The target is a polymerase beta nucleotidyltransferase domain-containing protein from unclassified Spirochaetota.

Target sequence: MLNYSIDFDYEKKYLEILKNIILFKCKDTNCKIFLFGSRARQKYRRDSDYDIGFENIDKKTFLKLKWDIEIEIEESIVPHSIDLINFDEADNNFKKYALKDIIVWKN

Starting antibody Fv, with VH and VL each numbered sequentially: VH: EVQLVQSGAEVKKPGASVKVSCKASGFLFLYQLMHWVRQRPGQGLEWIGWIFALFSETMFDPKFQGKARITVDASISTAYLELSRLRSDDTAVYYCSRVMLKYWGQGTLVTVSS VL: AVVMTQTPLSLPVTLGQPASISCKSSQSLLNSNGYTYLNWFQQRPGQSPKRLIYLASNRDSGVPDRFSGSGSGTDFTLKISRVEAEDLGVYYCWQNINKLYTFGQGTKLEIK

Predicted complex (target, then binder):
């Protein structure tokens, strides 16, 4: 583990920014939102992607929110790639694996 | 809805400093860039810089580095632009802006004259 | 720094006719993420700038469809298919690649 800089407040600062943007944009929905992938399993590097999963959301609404969220992230300081995945459309085998280790942000 | 309300016009002498405020309404004050842009009389737009309020992280156009200072008071959702060592060619309308320059304040005229 | 160059700087128009404004950047505005960081403003006299087009070709909500943005890399165009009186004013291109912003000089659209 490398201590690159206390001034950057490493992983915690970018996670806070992402979570707040995404939850705000989705506040009027009933969808479930969660972190998955390497960051949820705590097997990640500093430059690893953020993988964000969505359930209980129709395709049209998801695509609109995905675009809105991506634009809001462009006007932040988050440098990472962000993958926004609609689990209602995902392969069942992928879902079984991915859902084993998640961190729920919104039910 | 996003609203940006700026402080009133200022008249300053060369060598003085000025501090312009921009009050934003919106939940995302901490998590999005606030930009400052100026427009000198009869001229185009010049980007000054931005601040990311959560960490007070800033970036400036090189020509404003050391001239401009951008700060925030998050408790009142307000950003500030401070210009030092004012010269007559700093006379301009100063704007705050958000969301990839979609939303704009009404502008603050700063006049620098002897 | 990325330099933005607009042509023409003054564009006389006849109402009802098309208009075209060119913008050229000193370096590519295409990022590895697939976005092209070129945008367009309209500024009417005495008003704050109004964003028209963002990320090369996306029209903002409420912008009439007679406005369109096109181009890639370093060469970009704003087109107005039929100029209306409300379209008179100054138009700016600007770029925000790497979160550093620079503006073109502006193009004044005015009655011929």
């Amino acid at each position: 583990m490398l201590n690159y800089s206390i001034d950057f407040d490493y992983e915690k600062k970018y996670l806070e920014i992402l979570k707040n943007i995404i939850l705000f944009k989705c506040k009027d929905t009933n969808c479930k939102i969660f972190l998955f992938g390497s960051r949820a399993r705590q097997k990640y590097r500093r430059d690893s992607d953020y993988d964000i999963g969505f359930e209980n959301i129709d395709k049209k609404t998801f695509l609109k929110l995905k675009w809105d969220i991506e634009i809001e992230i462009e006007e932040s300081i988050v440098p990472h790639s962000i993958d926004l995945i609609n689990f209602d459309e995902a392969d069942n085998n992928f879902k079984k694996y991915a859902l084993k280790d998640i961190i729920v942000w919104k039910n | 809805e996003v609203q940006l309300v700026q402080s009133g016009a200022e008249v300053k002498k060369p060598g003085a400093s000025v501090k312009v405020s921009c009050k934003a309404s919106g939940f995302l004050f901490l998590y999005q860039l606030m930009h400052w842009v100026r427009q000198r009389p009869g001229q185009g737009l010049e980007w000054i810089g931005w601040i990311f309020a959560l960490f007070s992280e800033t970036m400036f156009d090189p020509k404003f580095q050391g001239k401009a200072r951008i700060t925030v008071d998050a408790s009142i959702s307000t950003a500030y632009l401070e210009l030092s060592r004012l010269r007559s060619d700093d006379t301009a309308v100063y704007y705050c802006s958000r969301v990839m320059l979609k939303y704009w304040g009404q502008g603050t005229l700063v006049t620098v004259s002897s | 720094a990325v330099v933005m160059t607009q042509t023409p700087l003054s564009l006389p128009v006849t109402l009802g006719q098309p208009a075209s404004i060119s913008c050229k950047s000193s370096q590519s505005l295409l990022n590895s993420n697939g976005y092209t960081y070129l945008n367009w403003f309209q500024q009417r006299p005495g008003q704050s700038p109004k964003r028209l087009i963002y990320l090369a070709s996306n029209r903002d909500s409420g912008v009439p469809d007679r406005f369109s943005g096109s181009g890639s890399g370093t060469d970009f165009t704003l087109k107005i298919s039929r100029v209306e009186a409300e379209d008179l004013g100054v138009y700016y291109c600007w770029q925000n690649i790497n979160k550093l912003y620079t503006f073109g000089q502006g193009t004044k659209l005015e009655i011929k």

All structures here, and all verdicts on whether a change strengthens, weakens or preserves binding, are computed rather than measured.

## Round 1: VH V99L and VL Y35R

VH Val99, which only grazes target Glu75, becomes leucine. VL Tyr35, which rests against target Trp67 and Glu74, becomes arginine. The pair ranks better than the starting design and becomes the incumbent, the design that later changes build on.

VH Leu99 reaches target Ile71, Glu72 and Glu75, while VL Arg35 forms salt bridges with target Glu70 and Glu74. Elsewhere, VH Tyr31 gains contact with target Ile21, and VH Glu57 with target Ile77. Fuller packing and a positive charge beside an acidic helix could both help, though their contributions cannot be separated.

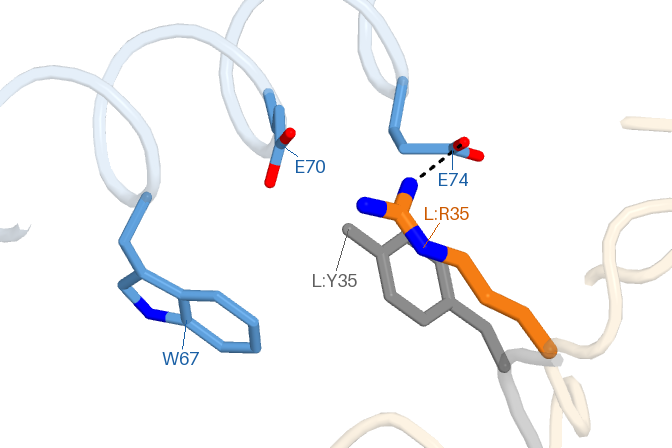
VL Y35R beside target Trp67, Glu70 and Glu74, with the old side chain in gray, the new one in orange and target residues in blue. Each close-up shows one of several predicted models, with close polar atoms joined by dashes; the text counts only contacts that most of the models share.

## Round 2: VH L28M

VH Leu28 in CDR-H1 lies against target Ile21 and Phe24, and is changed to methionine. The change is predicted to be neutral, so the incumbent stays.

Methionine touches the same residues, suggesting that either flexible hydrophobic side chain can serve this patch. VH Tyr31 loses a hydrogen bond to target Asn20, while VH Leu33 gains contact with target Ser76.

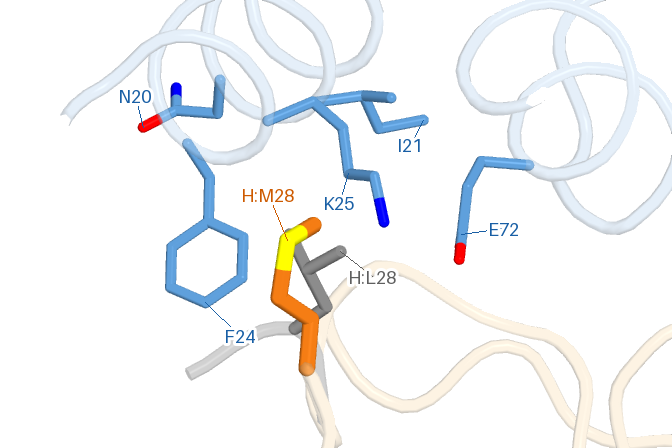
VH L28M with nearby target residues, including Ile21 and Phe24.

## Round 3: VH F52V and VL R35F

Valine replaces VH Phe52, which covers target Ile17, Ser76 and Ile77. Phenylalanine replaces VL Arg35, the partner of target Glu70 and Glu74. Computed binding goes down, and neither change is kept.

VH Val52 reaches only target Ile77. VL Phe35 sits against target Trp67 and Glu74, much as the original tyrosine did, but cannot form salt bridges. Reduced hydrophobic coverage and lost charge pairing are both plausible costs.

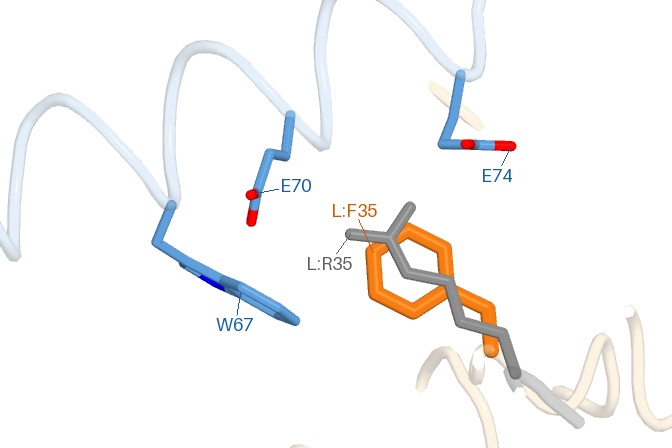
VL R35F beside target Trp67, Glu70 and Glu74.

## Round 4: VH L28I and VH L99R

VH Leu28, next to target Ile21 and Phe24, becomes isoleucine. VH Leu99, in contact with target Ile71, Glu72 and Glu75, becomes arginine. This variant ranks worse and is set aside.

VH Ile28 retains only target Phe24. VH Arg99 forms salt bridges with target Asp68 and Glu72, but also approaches the positive target Lys25. Repulsion, the cost of stripping water from arginine, or thinner packing may outweigh the new bridges.

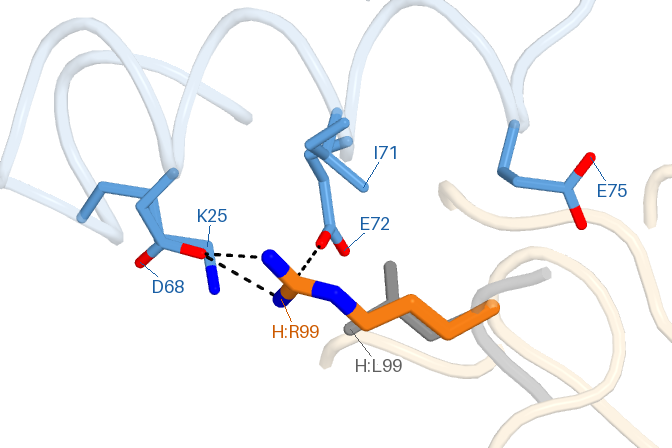
VH L99R among target Lys25, Asp68, Ile71, Glu72 and Glu75.

## Round 5: VH Q32R and VL N33Q

VH Gln32, hydrogen-bonded to target Glu72, becomes arginine. VL Asn33, at the fringe of target Glu74, becomes glutamine. The result is expected to be a stronger binder and takes over as the incumbent.

VH Arg32 makes a salt bridge with target Glu72, although it too lies near target Lys25. The longer VL Gln33 finds a hydrogen bond to target Ser81. Either could account for the gain, which comes even as VH Leu28 loses target Ile21.

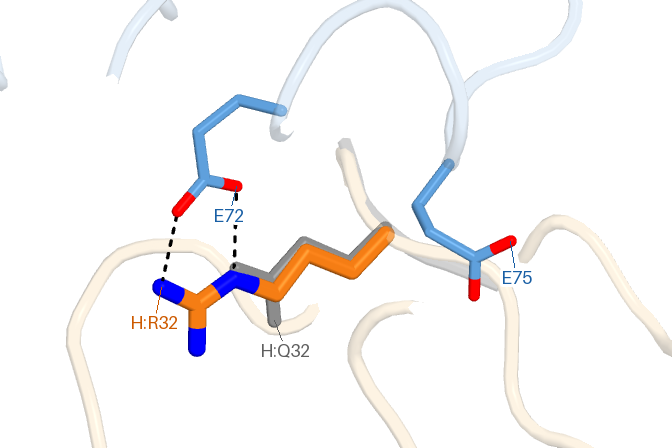
VH Q32R with target Glu72 and Glu75.

## Round 6: VH L28V and VL L55V

Two leucines are shortened to valine: VH Leu28, against target Phe24, and VL Leu55, against target Trp67. Computed binding drops sharply, and both leucines stay.

VL Val55 still meets target Trp67, but VH Val28 has no lasting contact with the target. Nearby, VH Tyr31 loses its hold on target Asn20 and Ile21. This points to a loosened CDR-H1, without excluding a cost from the VL change.

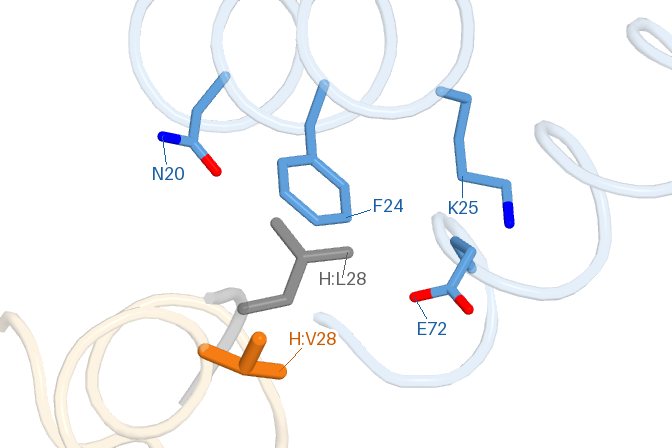
VH L28V near target Asn20, Phe24, Lys25 and Glu72.

## Round 7: VH Y31F and VH H35F

VH Tyr31 lies along target Ile17, Asn20 and Ile21 and hydrogen-bonds to that asparagine, while VH His35 hydrogen-bonds to target Glu75. Both become phenylalanine. The pair is predicted to be strongly deleterious and is discarded.

The new rings still touch the target, but both hydrogen bonds are gone. The polar groups probably matter at one or both sites. In particular, VH Phe35 leaves the carboxylate of target Glu75 against a nonpolar ring.

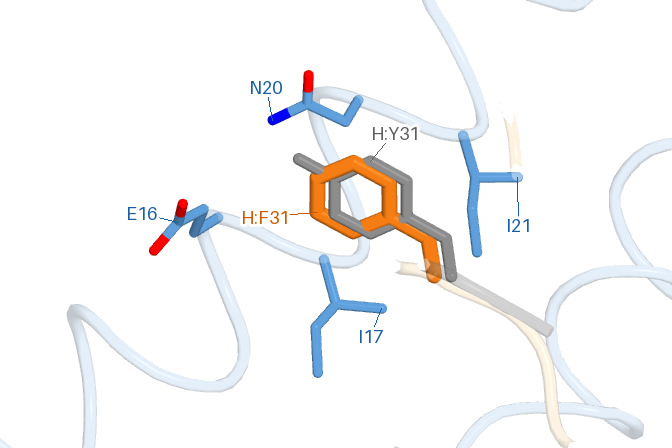
VH Y31F beside target Glu16, Ile17, Asn20 and Ile21.

## Round 8: VH L54R

VH Leu54 in CDR-H2, which just brushes target Ile17, becomes arginine. Computed binding goes up, making this the new incumbent.

VH Arg54 forms a salt bridge with target Glu16, and VH Tyr31 gains a hydrogen bond to the same glutamate. Some packing on target Ile21 and Ile77 is lost. As a lone change, this one earns the credit, probably because it turns an underused position into a charge partner.

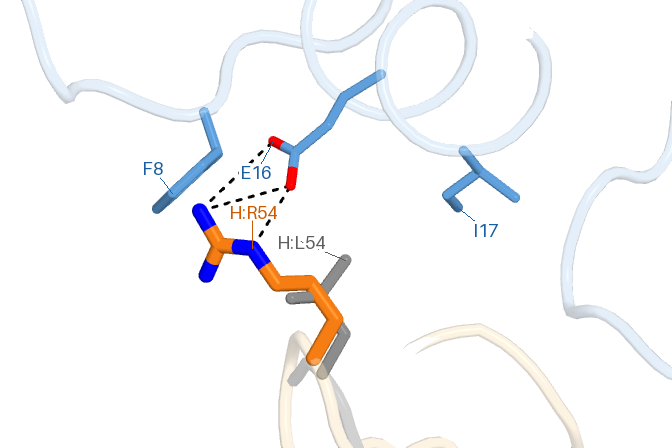
VH L54R with target Phe8, Glu16 and Ile17.

## Round 9: VL Y54G

The framework residue VL Tyr54 hydrogen-bonds to target Trp67 and lies against both it and target Ile71. Here it becomes glycine. The variant is expected to be a weaker binder, so tyrosine remains.

With no side chain, glycine makes no stable contact. Losing the ring and its hydroxyl is the likely cause, a reminder that framework residues can belong to the interface.

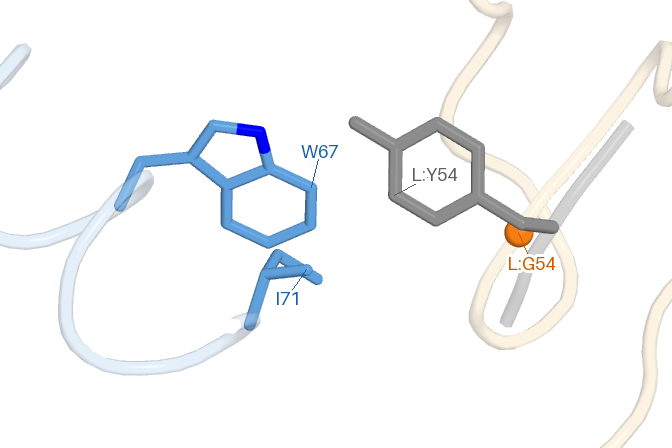
VL Y54G beside target Trp67 and Ile71.

## Round 10: VH F27Y and VL Y54K

VH Phe27, which leans on target Phe24, becomes tyrosine. VL Tyr54, the partner of target Trp67 and Ile71, becomes lysine. The design ranks far worse, and the incumbent holds.

VH Tyr27 no longer engages the target steadily. VL Lys54 touches target Trp67 but gives up the hydrogen bond and target Ile71, and VL Arg35 loses its bridge to target Glu74. A new bridge from VH Arg98 to target Glu72 apparently cannot make up for disturbing both aromatic patches.

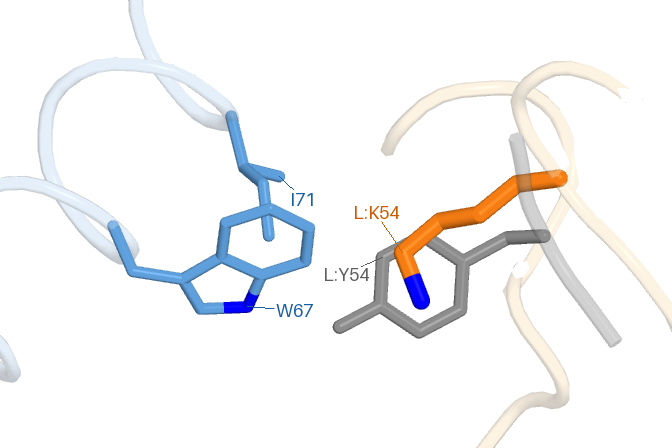
VL Y54K beside target Trp67 and Ile71.

## Round 11: VH R32Q and VH M100I

VH Arg32, paired with target Glu72, reverts to glutamine. VH Met100, which touches target Glu75 and holds it with a backbone hydrogen bond, becomes isoleucine. Computed binding is about the same, and the incumbent is retained.

VH Gln32 trades the salt bridge for a hydrogen bond and removes the like charge near target Lys25. VH Ile100 keeps the backbone bond and adds target Ile71. Both changes may be harmless, or one may offset the other.

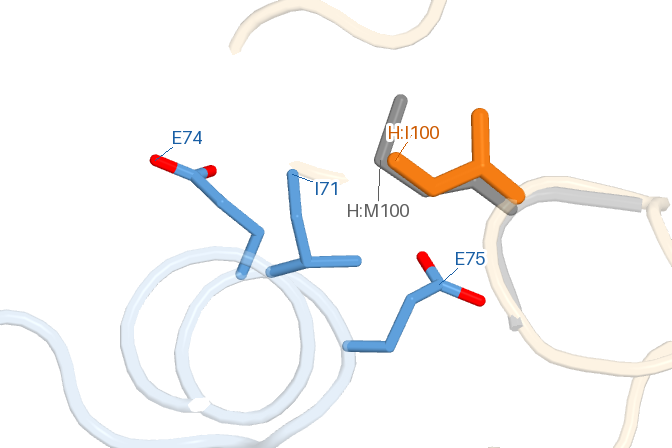
VH M100I with target Ile71, Glu74 and Glu75.

## Round 12: VH F55H and VH L99W

Histidine replaces VH Phe55, which sits on target Lys13 and Ile17. Tryptophan replaces VH Leu99, now against target Ile71 and Glu75. A much weaker binder is predicted, and neither change carries forward.

Both new residues keep those contacts, and VH Trp99 even adds a backbone hydrogen bond to target Glu75, so local contacts do not explain the drop. Tryptophan's bulk or histidine's polarity may be responsible, as may contacts lost elsewhere with target Asn20 and Ile77.

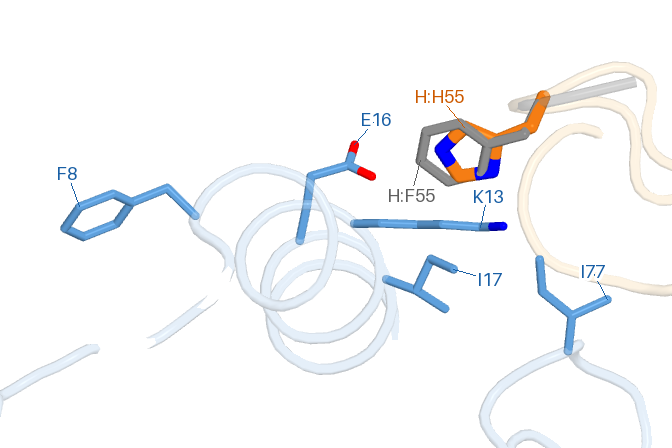
VH F55H among target residues including Lys13, Ile17 and Ile77.

## Round 13: VH L33D and VH F52M

VH Leu33 touches target Glu75 and Ser76 and shares a backbone-to-backbone hydrogen bond with that glutamate. It becomes aspartate, while VH Phe52, over target Ile17, Ser76 and Ile77, becomes methionine. The combination ranks far worse and is dropped.

The variant cannot be placed reliably on the target, so its contacts are unknown. Aspartate might repel target Glu75, and methionine might substitute poorly for a flat ring.

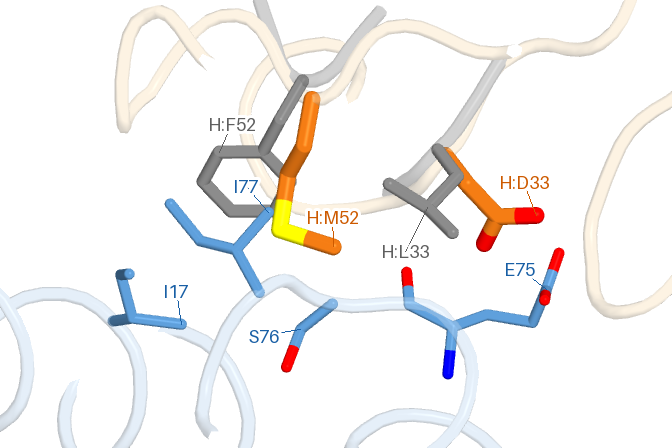
VH L33D and F52M, overlaid on the incumbent's pose, with target Ile17, Glu75, Ser76 and Ile77.

## Round 14: VH R32H and VH R54L

VH Arg32, bridged to target Glu72, becomes histidine, and VH Arg54, bridged to target Glu16, returns to leucine. Together they are predicted to be deleterious, so both arginines stay.

VH His32 still hydrogen-bonds to target Glu72. VH Leu54 settles on target Ile17, and the bridge between VH Glu57 and target Lys13 also disappears. Undoing round 8 probably explains at least part of the decline.

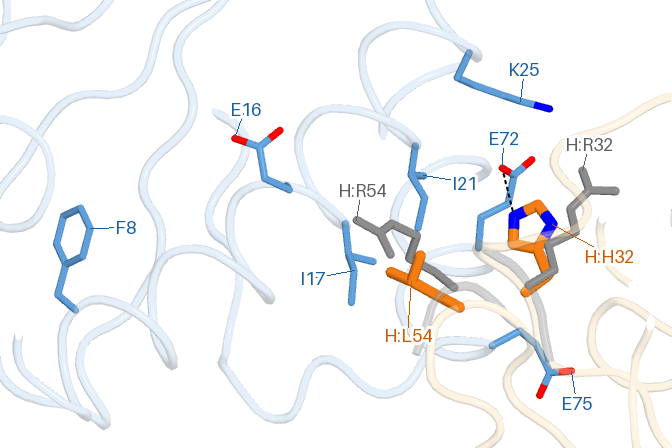
VH R32H and R54L with target residues including Glu16, Ile17, Lys25 and Glu72.

## Round 15: VH F27M and VH F55D

VH Phe27, against target Phe24, becomes methionine. VH Phe55, against target Lys13 and Ile17, becomes aspartate. Computed binding falls steeply, leaving the incumbent in place.

VH Met27 has no persistent contact, and VH Asp55 exchanges its packing for a salt bridge with target Lys13. That bridge seems a poor return for two aromatic rings, though neither change is tested alone.

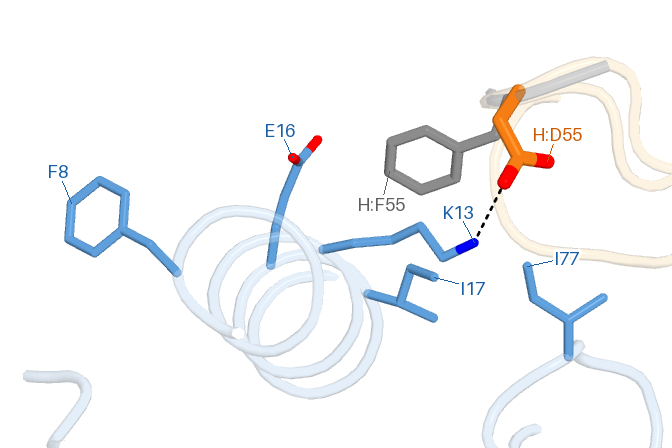
VH F55D among target residues including Lys13, Glu16 and Ile17.

## What the target wants

The best design is the incumbent from round 8, carrying VH Q32R, L54R and V99L with VL N33Q and Y35R. It ranks far better than the start, and its interface is predicted with confidence.

Final sequence: VH: EVQLVQSGAEVKKPGASVKVSCKASGFLFLYRLMHWVRQRPGQGLEWIGWIFARFSETMFDPKFQGKARITVDASISTAYLELSRLRSDDTAVYYCSRLMLKYWGQGTLVTVSS VL: AVVMTQTPLSLPVTLGQPASISCKSSQSLLNSQGRTYLNWFQQRPGQSPKRLIYLASNRDSGVPDRFSGSGSGTDFTLKISRVEAEDLGVYYCWQNINKLYTFGQGTKLEIK

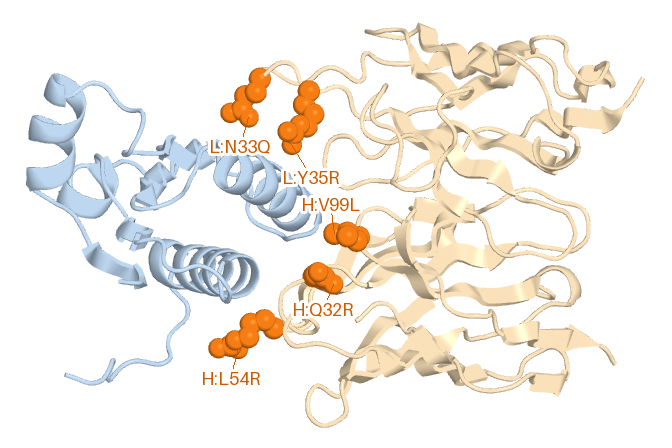
The final complex, with the target in pale blue, the binder in pale orange and side chains that differ from the start as orange spheres.

The predictions favor positive side chains facing the target's glutamates. The clearest case is VH Arg54 at target Glu16, followed by VL Arg35 at target Glu70 and Glu74. Evidence for VH Arg32 at target Glu72 is softer, since a variant with glutamine there ranks similarly.

They also favor aromatic cover for the hydrophobic patches: VH Phe27 on target Phe24, VH Phe52 and Phe55 around target Ile17, and VL Tyr54 on target Trp67 and Ile71. Medium-sized hydrophobic residues suit VH 28 (leucine or methionine) and VH 99 (leucine). The best design keeps hydrogen bonds from VH Tyr31 to target Glu16 and Asn20, from VH His35 and the backbone of VH Leu33 to target Glu75, and from VL Gln33 to target Ser81.

The predictions disfavor shrinking these packing residues, removing hydrogen-bonding groups, placing arginine or tryptophan at VH 99, and putting aspartate at VH 33 or 55, although most of these warnings come from paired changes. A new salt bridge appears most useful where the residue it replaces is contributing little.